Antibody variants against a Paenibacillaceae DUF4183 domain-containing protein

Target sequence: MPIVVPFEASRKFVTTAGQGTGSDASFSIAATSFIDDTGNSAIAFPNRYSYYLLDINGVLQLSSASTVSGNSITIPNGDTLDANIPILVEFIVN

Starting antibody Fv: VH: QVQLVQSGAEVKKPGSSVKVSCKASGGNFDYIQISWVRQAPGQGLEYLGYIFPHYDFTNYNEKFKGRVTITADKSTSTAYMELSSLRSEDTAVYYCAREDQTYDPESEPPFVWGQGTMVTVSS VL: DVVMTQSPLSLPVTLGQPASISCRSSQSLVFSRGVSYLNWFQQRPGQSPRRLIYKASNRDSGVPDRFSGSGSGTDFTLKISRVEAEDVGVYYCMQDLGMPDTFGQGTKLEIK

Structure prediction before any mutation:
Amino acid sequence: MPIVVPFEASRKFVTTAGQGTGSDASFSIAATSFIDDTGNSAIAFPNRYSYYLLDINGVLQLSSASTVSGNSITIPNGDTLDANIPILVEFIVN
Amino acid sequence: QVQLVQSGAEVKKPGSSVKVSCKASGGNFDYIQISWVRQAPGQGLEYLGYIFPHYDFTNYNEKFKGRVTITADKSTSTAYMELSSLRSEDTAVYYCAREDQTYDPESEPPFVWGQGTMVTVSS
Amino acid sequence: DVVMTQSPLSLPVTLGQPASISCRSSQSLVFSRGVSYLNWFQQRPGQSPRRLIYKASNRDSGVPDRFSGSGSGTDFTLKISRVEAEDVGVYYCMQDLGMPDTFGQGTKLEIK
Repeated sequence: MPIVVPFEASRKFVTTAGQGTGSDASFSIAATSFIDDTGNSAIAFPNRYSYYLLDINGVLQLSSASTVSGNSITIPNGDTLDANIPILVEFIVN
Repeated sequence: QVQLVQSGAEVKKPGSSVKVSCKASGGNFDYIQISWVRQAPGQGLEYLGYIFPHYDFTNYNEKFKGRVTITADKSTSTAYMELSSLRSEDTAVYYCAREDQTYDPESEPPFVWGQGTMVTVSS
Repeated sequence: DVVMTQSPLSLPVTLGQPASISCRSSQSLVFSRGVSYLNWFQQRPGQSPRRLIYKASNRDSGVPDRFSGSGSGTDFTLKISRVEAEDVGVYYCMQDLGMPDTFGQGTKLEIK
């Protein structure tokens, strides 16, 4: 059977750990602290998406390592990272 | 050894563009941040922006947004900074600097500067 | 932008005597765990800058122990316990917590 490849778009958001607030289980980074694909400060994360990927300093994280609400991403213990460690969140939308 | 080697000095006319190269050796180019800083004669240091080559991601100082473009070529381990619409105020030494990123919280990555590239903008 | 203010801007020092340079930021440079993201750089005449101190108080590799950094939050100090001829140059503080990175104005150290 031929496969049908669905349309998927990527929305990428980059920041550093130092833009986060809170500690331990509550450490989170607001969407507005990220730079989006256009090179501008993000306003919000996508409110509809198939899944997202979290990459910390080039290392892809398990989905259990974070949670996303429309306003932020929570990364338990992200406060132990050096503040300049880059963080990428990639949303796959369809 | 971790090194950055920049391209040679340039003399440019107002309104033109300059592209400065910065070749990295040592370490893994995919895991470094390359920053660009300039210094006008007799003046202090001024930050332009950076690139994370692994993400092909750039961030610019807003003062220069629209005139500066920072890129990288992973195959040659070289970063580039292009400044357009040059004015006499853009006469400066342009430095690249690198920080190798590491997850290990007990180590500090090396922080290395290139030798600098003099760009003179004169009519 | 985070404004970095150095004092003094010119520092003539007698060889062998101590020197002290202060740096103040317009915002706290503390991230979690109490770490302040303040760096000190030395630029000798005709040379590229060189990092001396990172995270307020840690000497970078190869930096002589006569250099020390102190302070936290918004107020920071670089000290040279006994100035040597090779210490002539301009010293910059830089914060790398807030984006963009920003530098102090520089302090020119000279032997008088």

The site combined a strand surface (Val14, Asp55, Pro86, Leu88), loops around Asn57 and Leu81 to Ile85, and a helical turn from Ala17 to Gln19. Target residues carry no prefix here, while H: and L: mark the antibody's heavy and light chains, each numbered sequentially. All structures and binding effects were predicted by computer, not measured. Each round began from the best design so far, called the reference.

1. L:p.Leu97Ser with L:p.Met99Lys scored about level with the starting design, which remained the reference. In CDR-L3, serine lost leucine's contact with Gly18 and its backbone hydrogen bond to Gln19, while lysine only brushed Gln19, where methionine had packed. New heavy-chain contacts with Val14, Asp55 and Asn57 may have compensated.

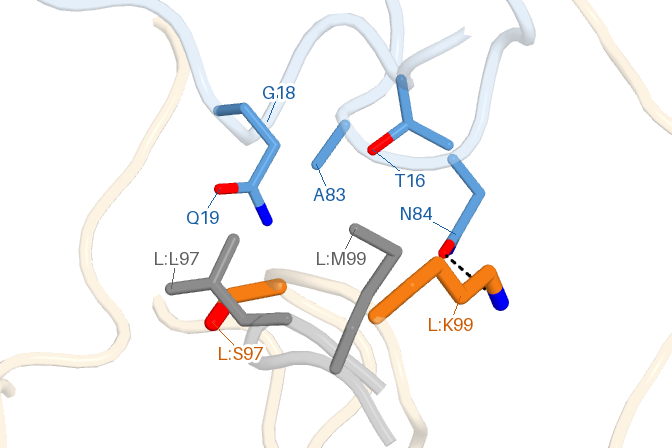
L:p.Leu97Ser and L:p.Met99Lys near Gly18 and Gln19, with old side chains gray, new ones orange and target residues blue. These views use one predicted model apiece and draw its polar contacts as dashes; the text follows the consensus of the predictions, so the two can differ.

2. H:p.Thr102Val with L:p.Phe31Val scored far below the reference, and no reliable complex emerged. The threonine had only grazed the target, whereas the CDR-L1 phenylalanine had lain against Ala17, Gly18, Phe27 and Ala83. Losing that ring was the likelier cause, though the mutations were not separated.

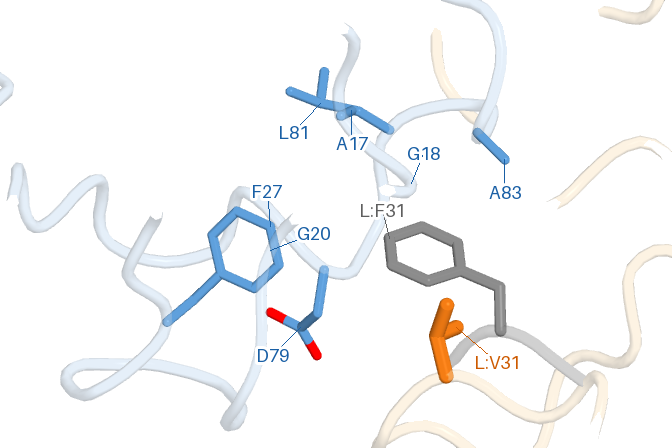
L:p.Phe31Val beside Ala17, Gly18, Phe27 and Ala83.

3. With L:p.Phe31Leu and L:p.Met99Gln, the modelled interaction became much weaker, and the antibody could not be placed confidently. Leucine stayed hydrophobic but perhaps could not cover the patch around Phe27 as a flat ring did. Replacing the methionine against Gln19 may also have contributed.

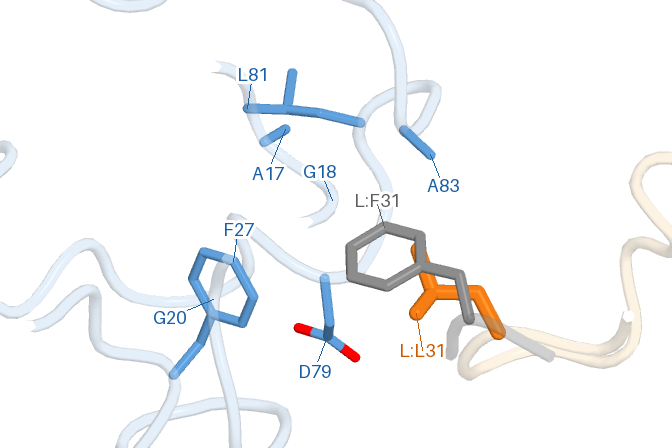
L:p.Phe31Leu with Gly18, Phe27 and Ala83.

4. The predicted effect of H:p.Phe52Val with H:p.Tyr55Thr was strongly negative, leaving the binding mode uncertain. Both CDR-H2 rings had rested on Pro86. The tyrosine had also contacted Leu88 and hydrogen-bonded to Asp55 and the backbone of Asn57 and Gly58. Short, branched replacements probably could not span that surface.

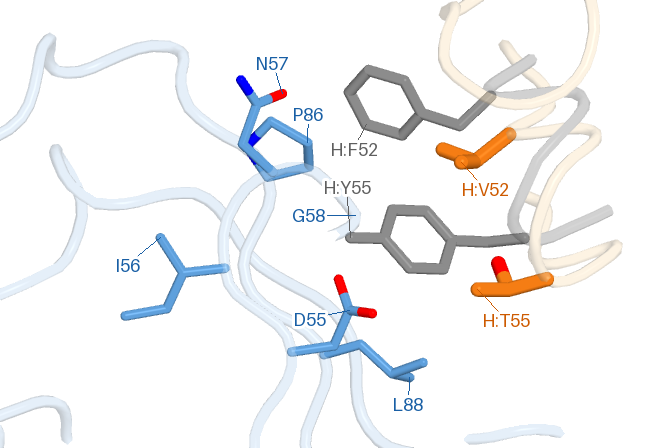
H:p.Phe52Val and H:p.Tyr55Thr near Asp55, Pro86 and Leu88.

5. L:p.Leu97Gly alone was expected to give a much weaker binder, and it produced no dependable pose. The leucine's contacts with Gly18 and Gln19 had been lost without net cost in round 1, so they hardly explained this. Glycine's extra backbone freedom may have unsettled CDR-L3.

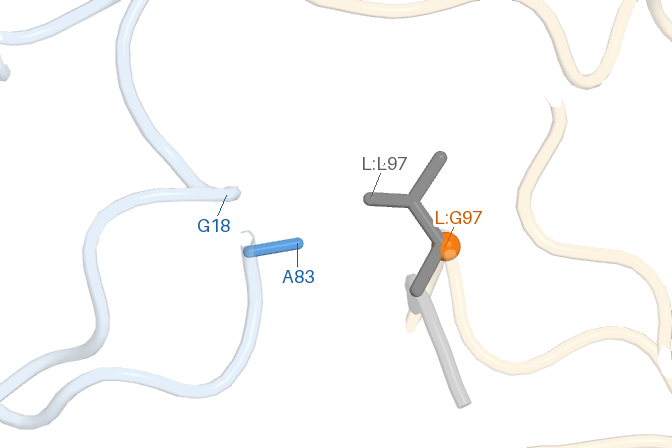
L:p.Leu97Gly beside Gly18 and Ala83.

6. H:p.Tyr55Ala with L:p.Tyr37Phe scored far below the reference, without a trustworthy complex. Alanine removed the ring and hydroxyl that had engaged Asp55, while phenylalanine lacked the hydroxyl for bonding to Asp82 and the Ala83 backbone. Either loss could have been responsible.

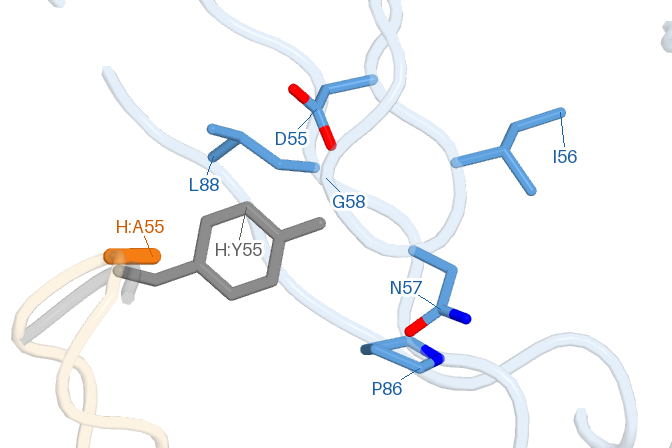
H:p.Tyr55Ala laid onto the reference pose, near Asp55, Pro86 and Leu88.

7. L:p.Phe31Glu made the modelled interaction much weaker and left the antibody's placement unresolved. This single mutation showed that the position mattered in itself. A carboxylate was presumably a poor substitute for a ring on the largely nonpolar surface of Ala17, Phe27 and Ala83.

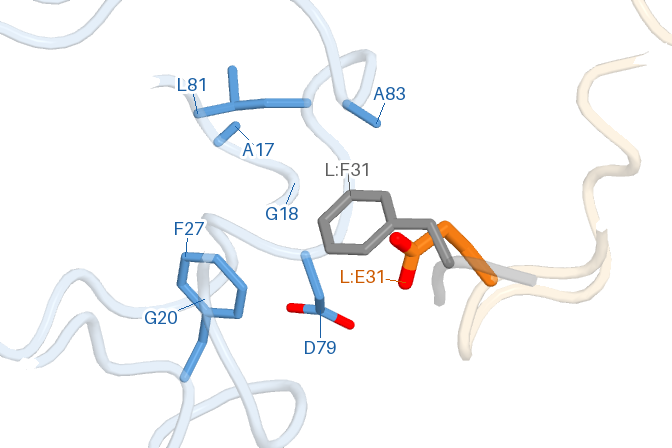
L:p.Phe31Glu among Ala17, Phe27, Asp79 and Ala83.

8. Together, H:p.Tyr103His, L:p.Tyr37Lys, L:p.Asp96Glu and L:p.Met99Val had a large negative predicted effect. The original residues had contacted Leu81, the Asp82 and Ala83 pair, Asn84 and Gln19, respectively. Three mutations thus faced one target loop, but with no reliable structure, none could be singled out.

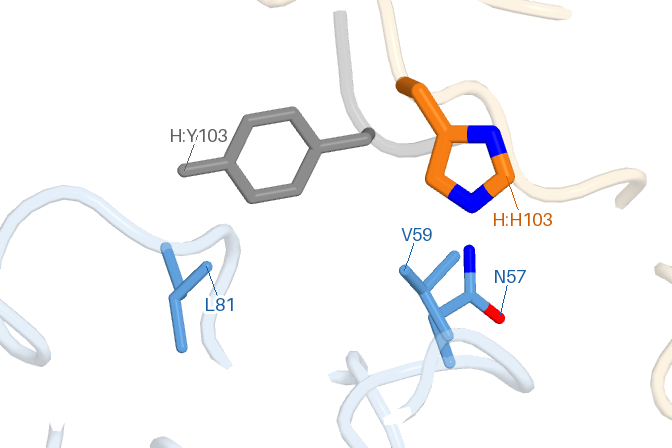
H:p.Tyr103His near Asn57, Val59 and Leu81.

9. H:p.Tyr31Lys left predicted binding essentially unchanged and was not kept. The CDR-H1 tyrosine had skimmed Asn57 and Gly58, and lysine formed a hydrogen bond to the Asn57 backbone. That bond may only have repaid the cost of ordering a flexible side chain.

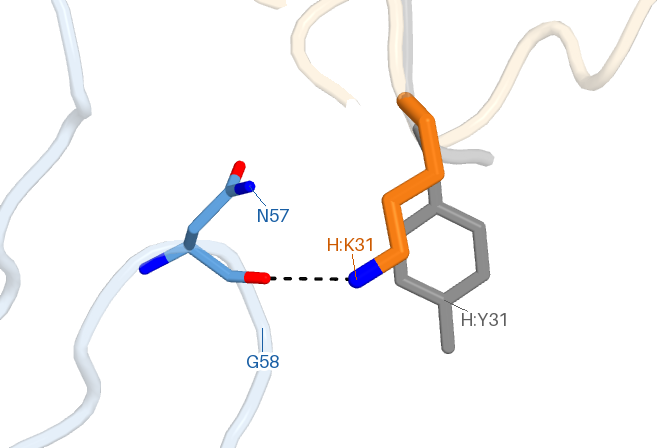
H:p.Tyr31Lys beside Asn57 and Gly58.

10. H:p.His54Arg scored above the reference and was carried forward. Histidine had scarcely reached Gly58, whereas arginine packed against it. The longer side chain probably suited a glycine, whose backbone lies open to close approach.

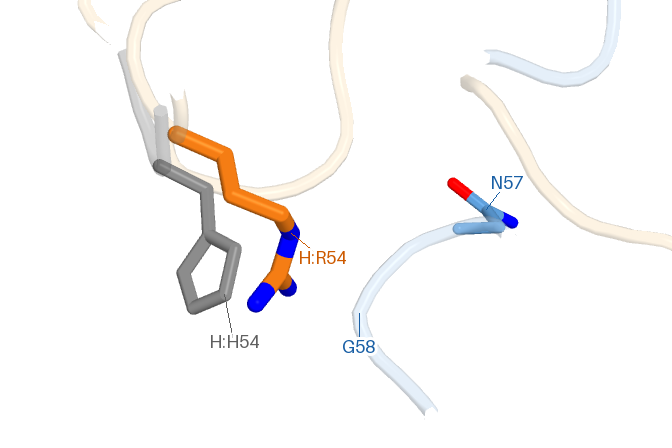
H:p.His54Arg beside Asn57 and Gly58.

11. On the new reference, H:p.Tyr55Arg was expected to give a far weaker binder, and no convincing complex was found. Although arginine could in principle pair with Asp55, charge apparently could not replace tyrosine's combination of a ring on Pro86 and Leu88 and well-placed hydrogen bonds.

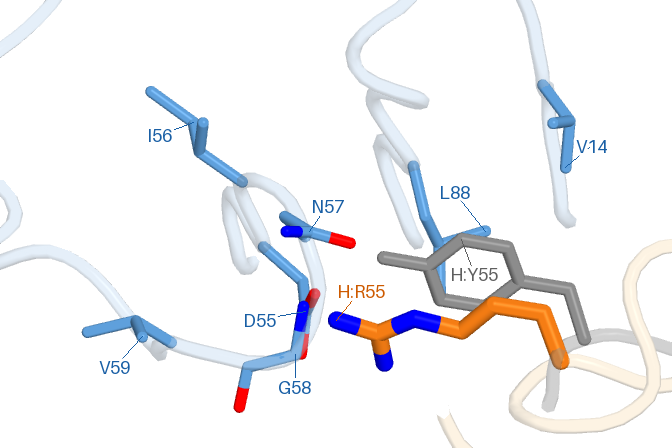
H:p.Tyr55Arg laid onto the reference pose, near Val14, Asp55 and Leu88.

12. The combination of H:p.Thr102Met, L:p.Phe31Thr, L:p.Arg33His and L:p.Asp96Asn scored far below the reference, with its pose undetermined. H:Thr102 and L:Arg33 had made only glancing contacts, while L:Asp96 had hydrogen-bonded to Asn84. Removing the L:Phe31 ring was again a plausible cause, though not an isolated one.

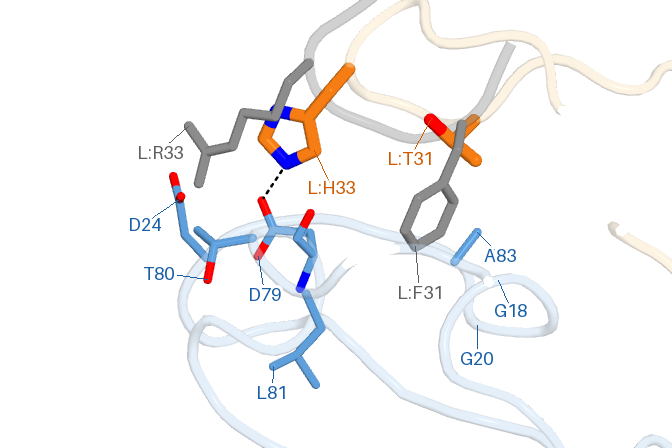
L:p.Phe31Thr and L:p.Arg33His near Gly18, Asp24, Thr80 and Ala83.

13. With H:p.Arg54Phe, H:p.Tyr103Phe, L:p.Phe31Tyr and L:p.Asp96Asn, the modelled interaction became weaker. H:Phe54 still met Gly58, and H:Phe103 settled against residues including Val59, Leu81 and Ile85. L:Tyr31 bonded to the Ala17 and Leu81 backbones but lost Phe27, L:Asn96 held Asn84 only through its own backbone, and L:Ser32 stopped packing against Asp79. The losses apparently outweighed the gains, although retaining a ring at L:31 may have limited the damage.

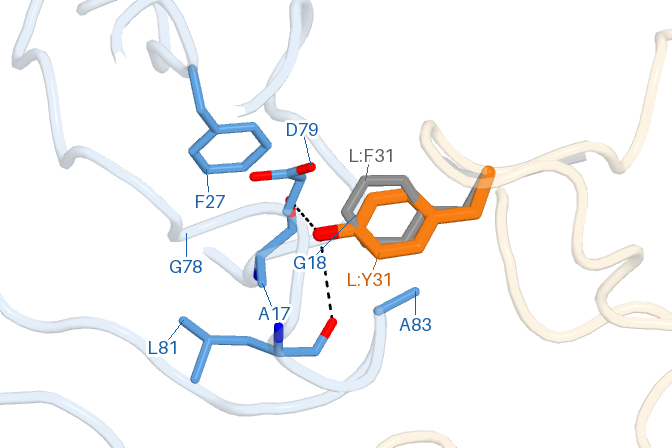
L:p.Phe31Tyr among Ala17, Phe27, Leu81 and Ala83.

14. The predicted effect of H:p.Thr58Ala with H:p.Gln101Leu was positive, and both entered the reference. Leucine kept glutamine's contact with Pro86 and added a hydrogen bond from its backbone to Asn57. Elsewhere, H:Asn59 met Ile35 and L:Phe31 met Asp79, while L:Met99 left Gln19. A nonpolar side chain plausibly suited the proline better, but H:58, which had no stable contact before or after, could have acted indirectly.

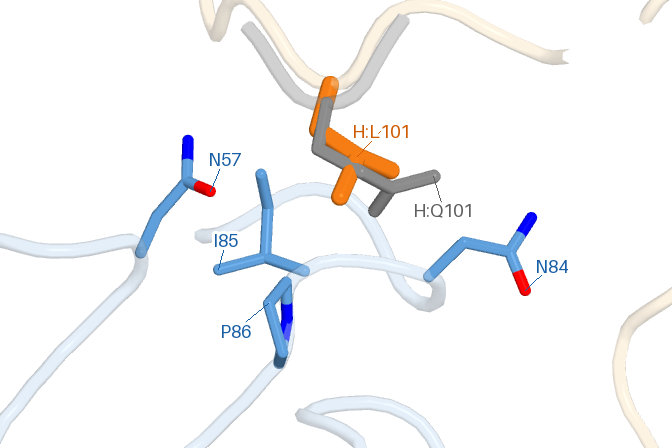
H:p.Gln101Leu near Asn57, Asn84 and Pro86.

15. H:p.Tyr31Asn with H:p.Asp104Tyr was expected to be a stronger binder and became the reference. Asparagine replaced packing against Asn57 with a hydrogen bond. H:Tyr104 only brushed Thr80 and Asp82, but removing a negative charge near Asp82 may have helped. H:Arg54 and H:Leu101 now leaned on Asn57, the leucine giving up its backbone bond, and H:Thr102 reached Asp82.

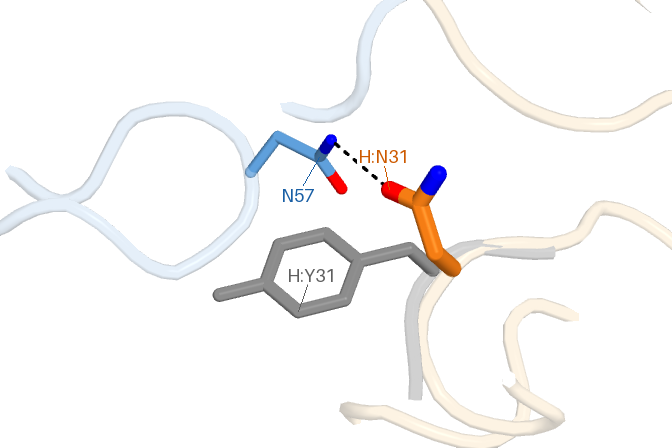
H:p.Tyr31Asn beside Asn57.

16. H:p.Glu99His, H:p.Thr102Val, H:p.Pro109Gly and L:p.Met99Phe strengthened the modelled interaction, and all were kept. Their own contacts explained little: histidine grazed Asn84 and valine lay against Asp82, like their predecessors, while glycine stayed clear and phenylalanine just reached Gln19. Nearby, H:Leu101 gained Asn84 and L:Leu97 regained Gly18. However, H:Leu101 left Asn57, H:Tyr103 lost a bond to the Ile56 backbone, L:Arg33 lost its salt bridge with Asp24, and H:Glu108 approached the like-charged Asp82. The benefit may have come from a change in CDR-H3 conformation or charge.

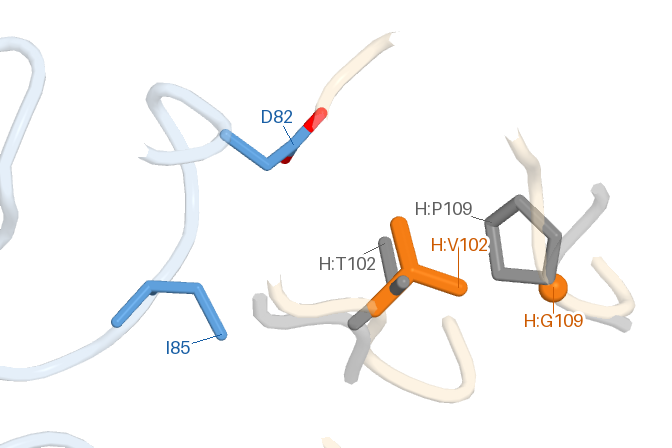
H:p.Thr102Val and H:p.Pro109Gly with Asp82 and Ile85.

17. H:p.Tyr103Leu with L:p.Ser32Ala scored about the same as the reference, which was retained. Leucine exchanged tyrosine's contacts with Asn57 and Val59 for Leu81, keeping Ile85 and the backbone-to-backbone bond with Asp82. Alanine lost serine's bonds to the Asp79 and Leu81 backbones, and H:Arg54 lost its bond to Asn57. These polar contacts seemed dispensable, or were offset by the new packing.

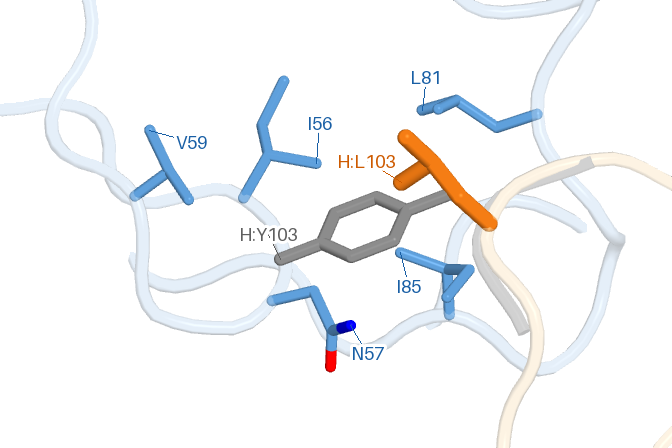
H:p.Tyr103Leu among Asn57, Val59, Leu81 and Ile85.

18. For H:p.Tyr55Thr with L:p.Phe31Leu, the predicted effect was strongly negative, and the antibody shifted on the target. Threonine engaged only Asn57, and leucine only Gly18. H:Tyr50 picked up Asn84 and H:Phe52 traded Thr16 for Asn57, but H:Asn31 and H:Arg54 lost their hydrogen bonds to Asn57. The two rings together had probably fixed the antibody's orientation.

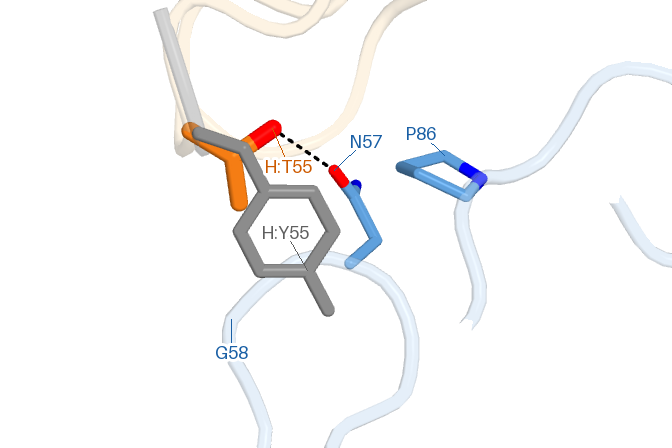
H:p.Tyr55Thr near Asn57, Gly58 and Pro86, with the old binder laid onto the new pose.

The best design was the reference from round 16, which scored far above the start and had a confidently predicted interface. It carried H:p.Tyr31Asn, H:p.His54Arg, H:p.Thr58Ala, H:p.Glu99His, H:p.Gln101Leu, H:p.Thr102Val, H:p.Asp104Tyr, H:p.Pro109Gly and L:p.Met99Phe.

Final sequence: VH: QVQLVQSGAEVKKPGSSVKVSCKASGGNFDNIQISWVRQAPGQGLEYLGYIFPRYDFANYNEKFKGRVTITADKSTSTAYMELSSLRSEDTAVYYCARHDLVYYPESEGPFVWGQGTMVTVSS VL: DVVMTQSPLSLPVTLGQPASISCRSSQSLVFSRGVSYLNWFQQRPGQSPRRLIYKASNRDSGVPDRFSGSGSGTDFTLKISRVEAEDVGVYYCMQDLGFPDTFGQGTKLEIK

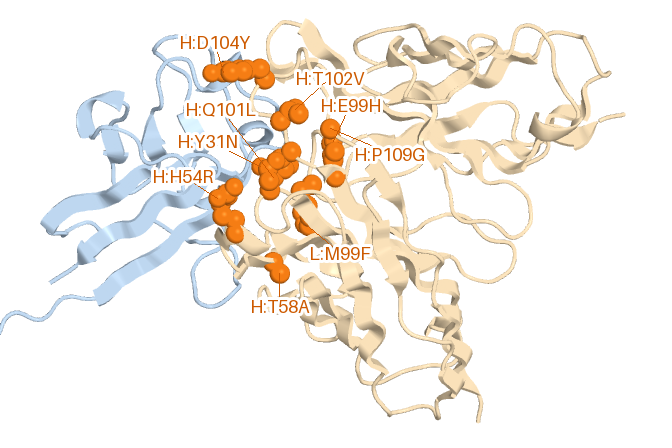
The final complex, with the target pale blue, the binder pale orange and side chains differing from the start as orange spheres.

Against this target, the predictions favored two aromatic anchors: phenylalanine at L:31 on the Ala17, Phe27 and Ala83 patch, and tyrosine at H:55, packing across the strands while hydrogen-bonding to Asp55. The better designs also retained H:Phe52 against Pro86, and L:Tyr37 and L:Asp96 as hydrogen-bond partners for Asp82 and Asn84, although none of these was mutated alone.

Around that core, the predictions favored a long arginine at H:54 against Gly58 and, within combined mutations, asparagine at H:31 facing Asn57 and a less acidic CDR-H3 with nonpolar residues at H:101 and H:102. H:103 and L:99 appeared to allow some variety. The changes to avoid were smaller or charged replacements for either anchor, and glycine at L:97.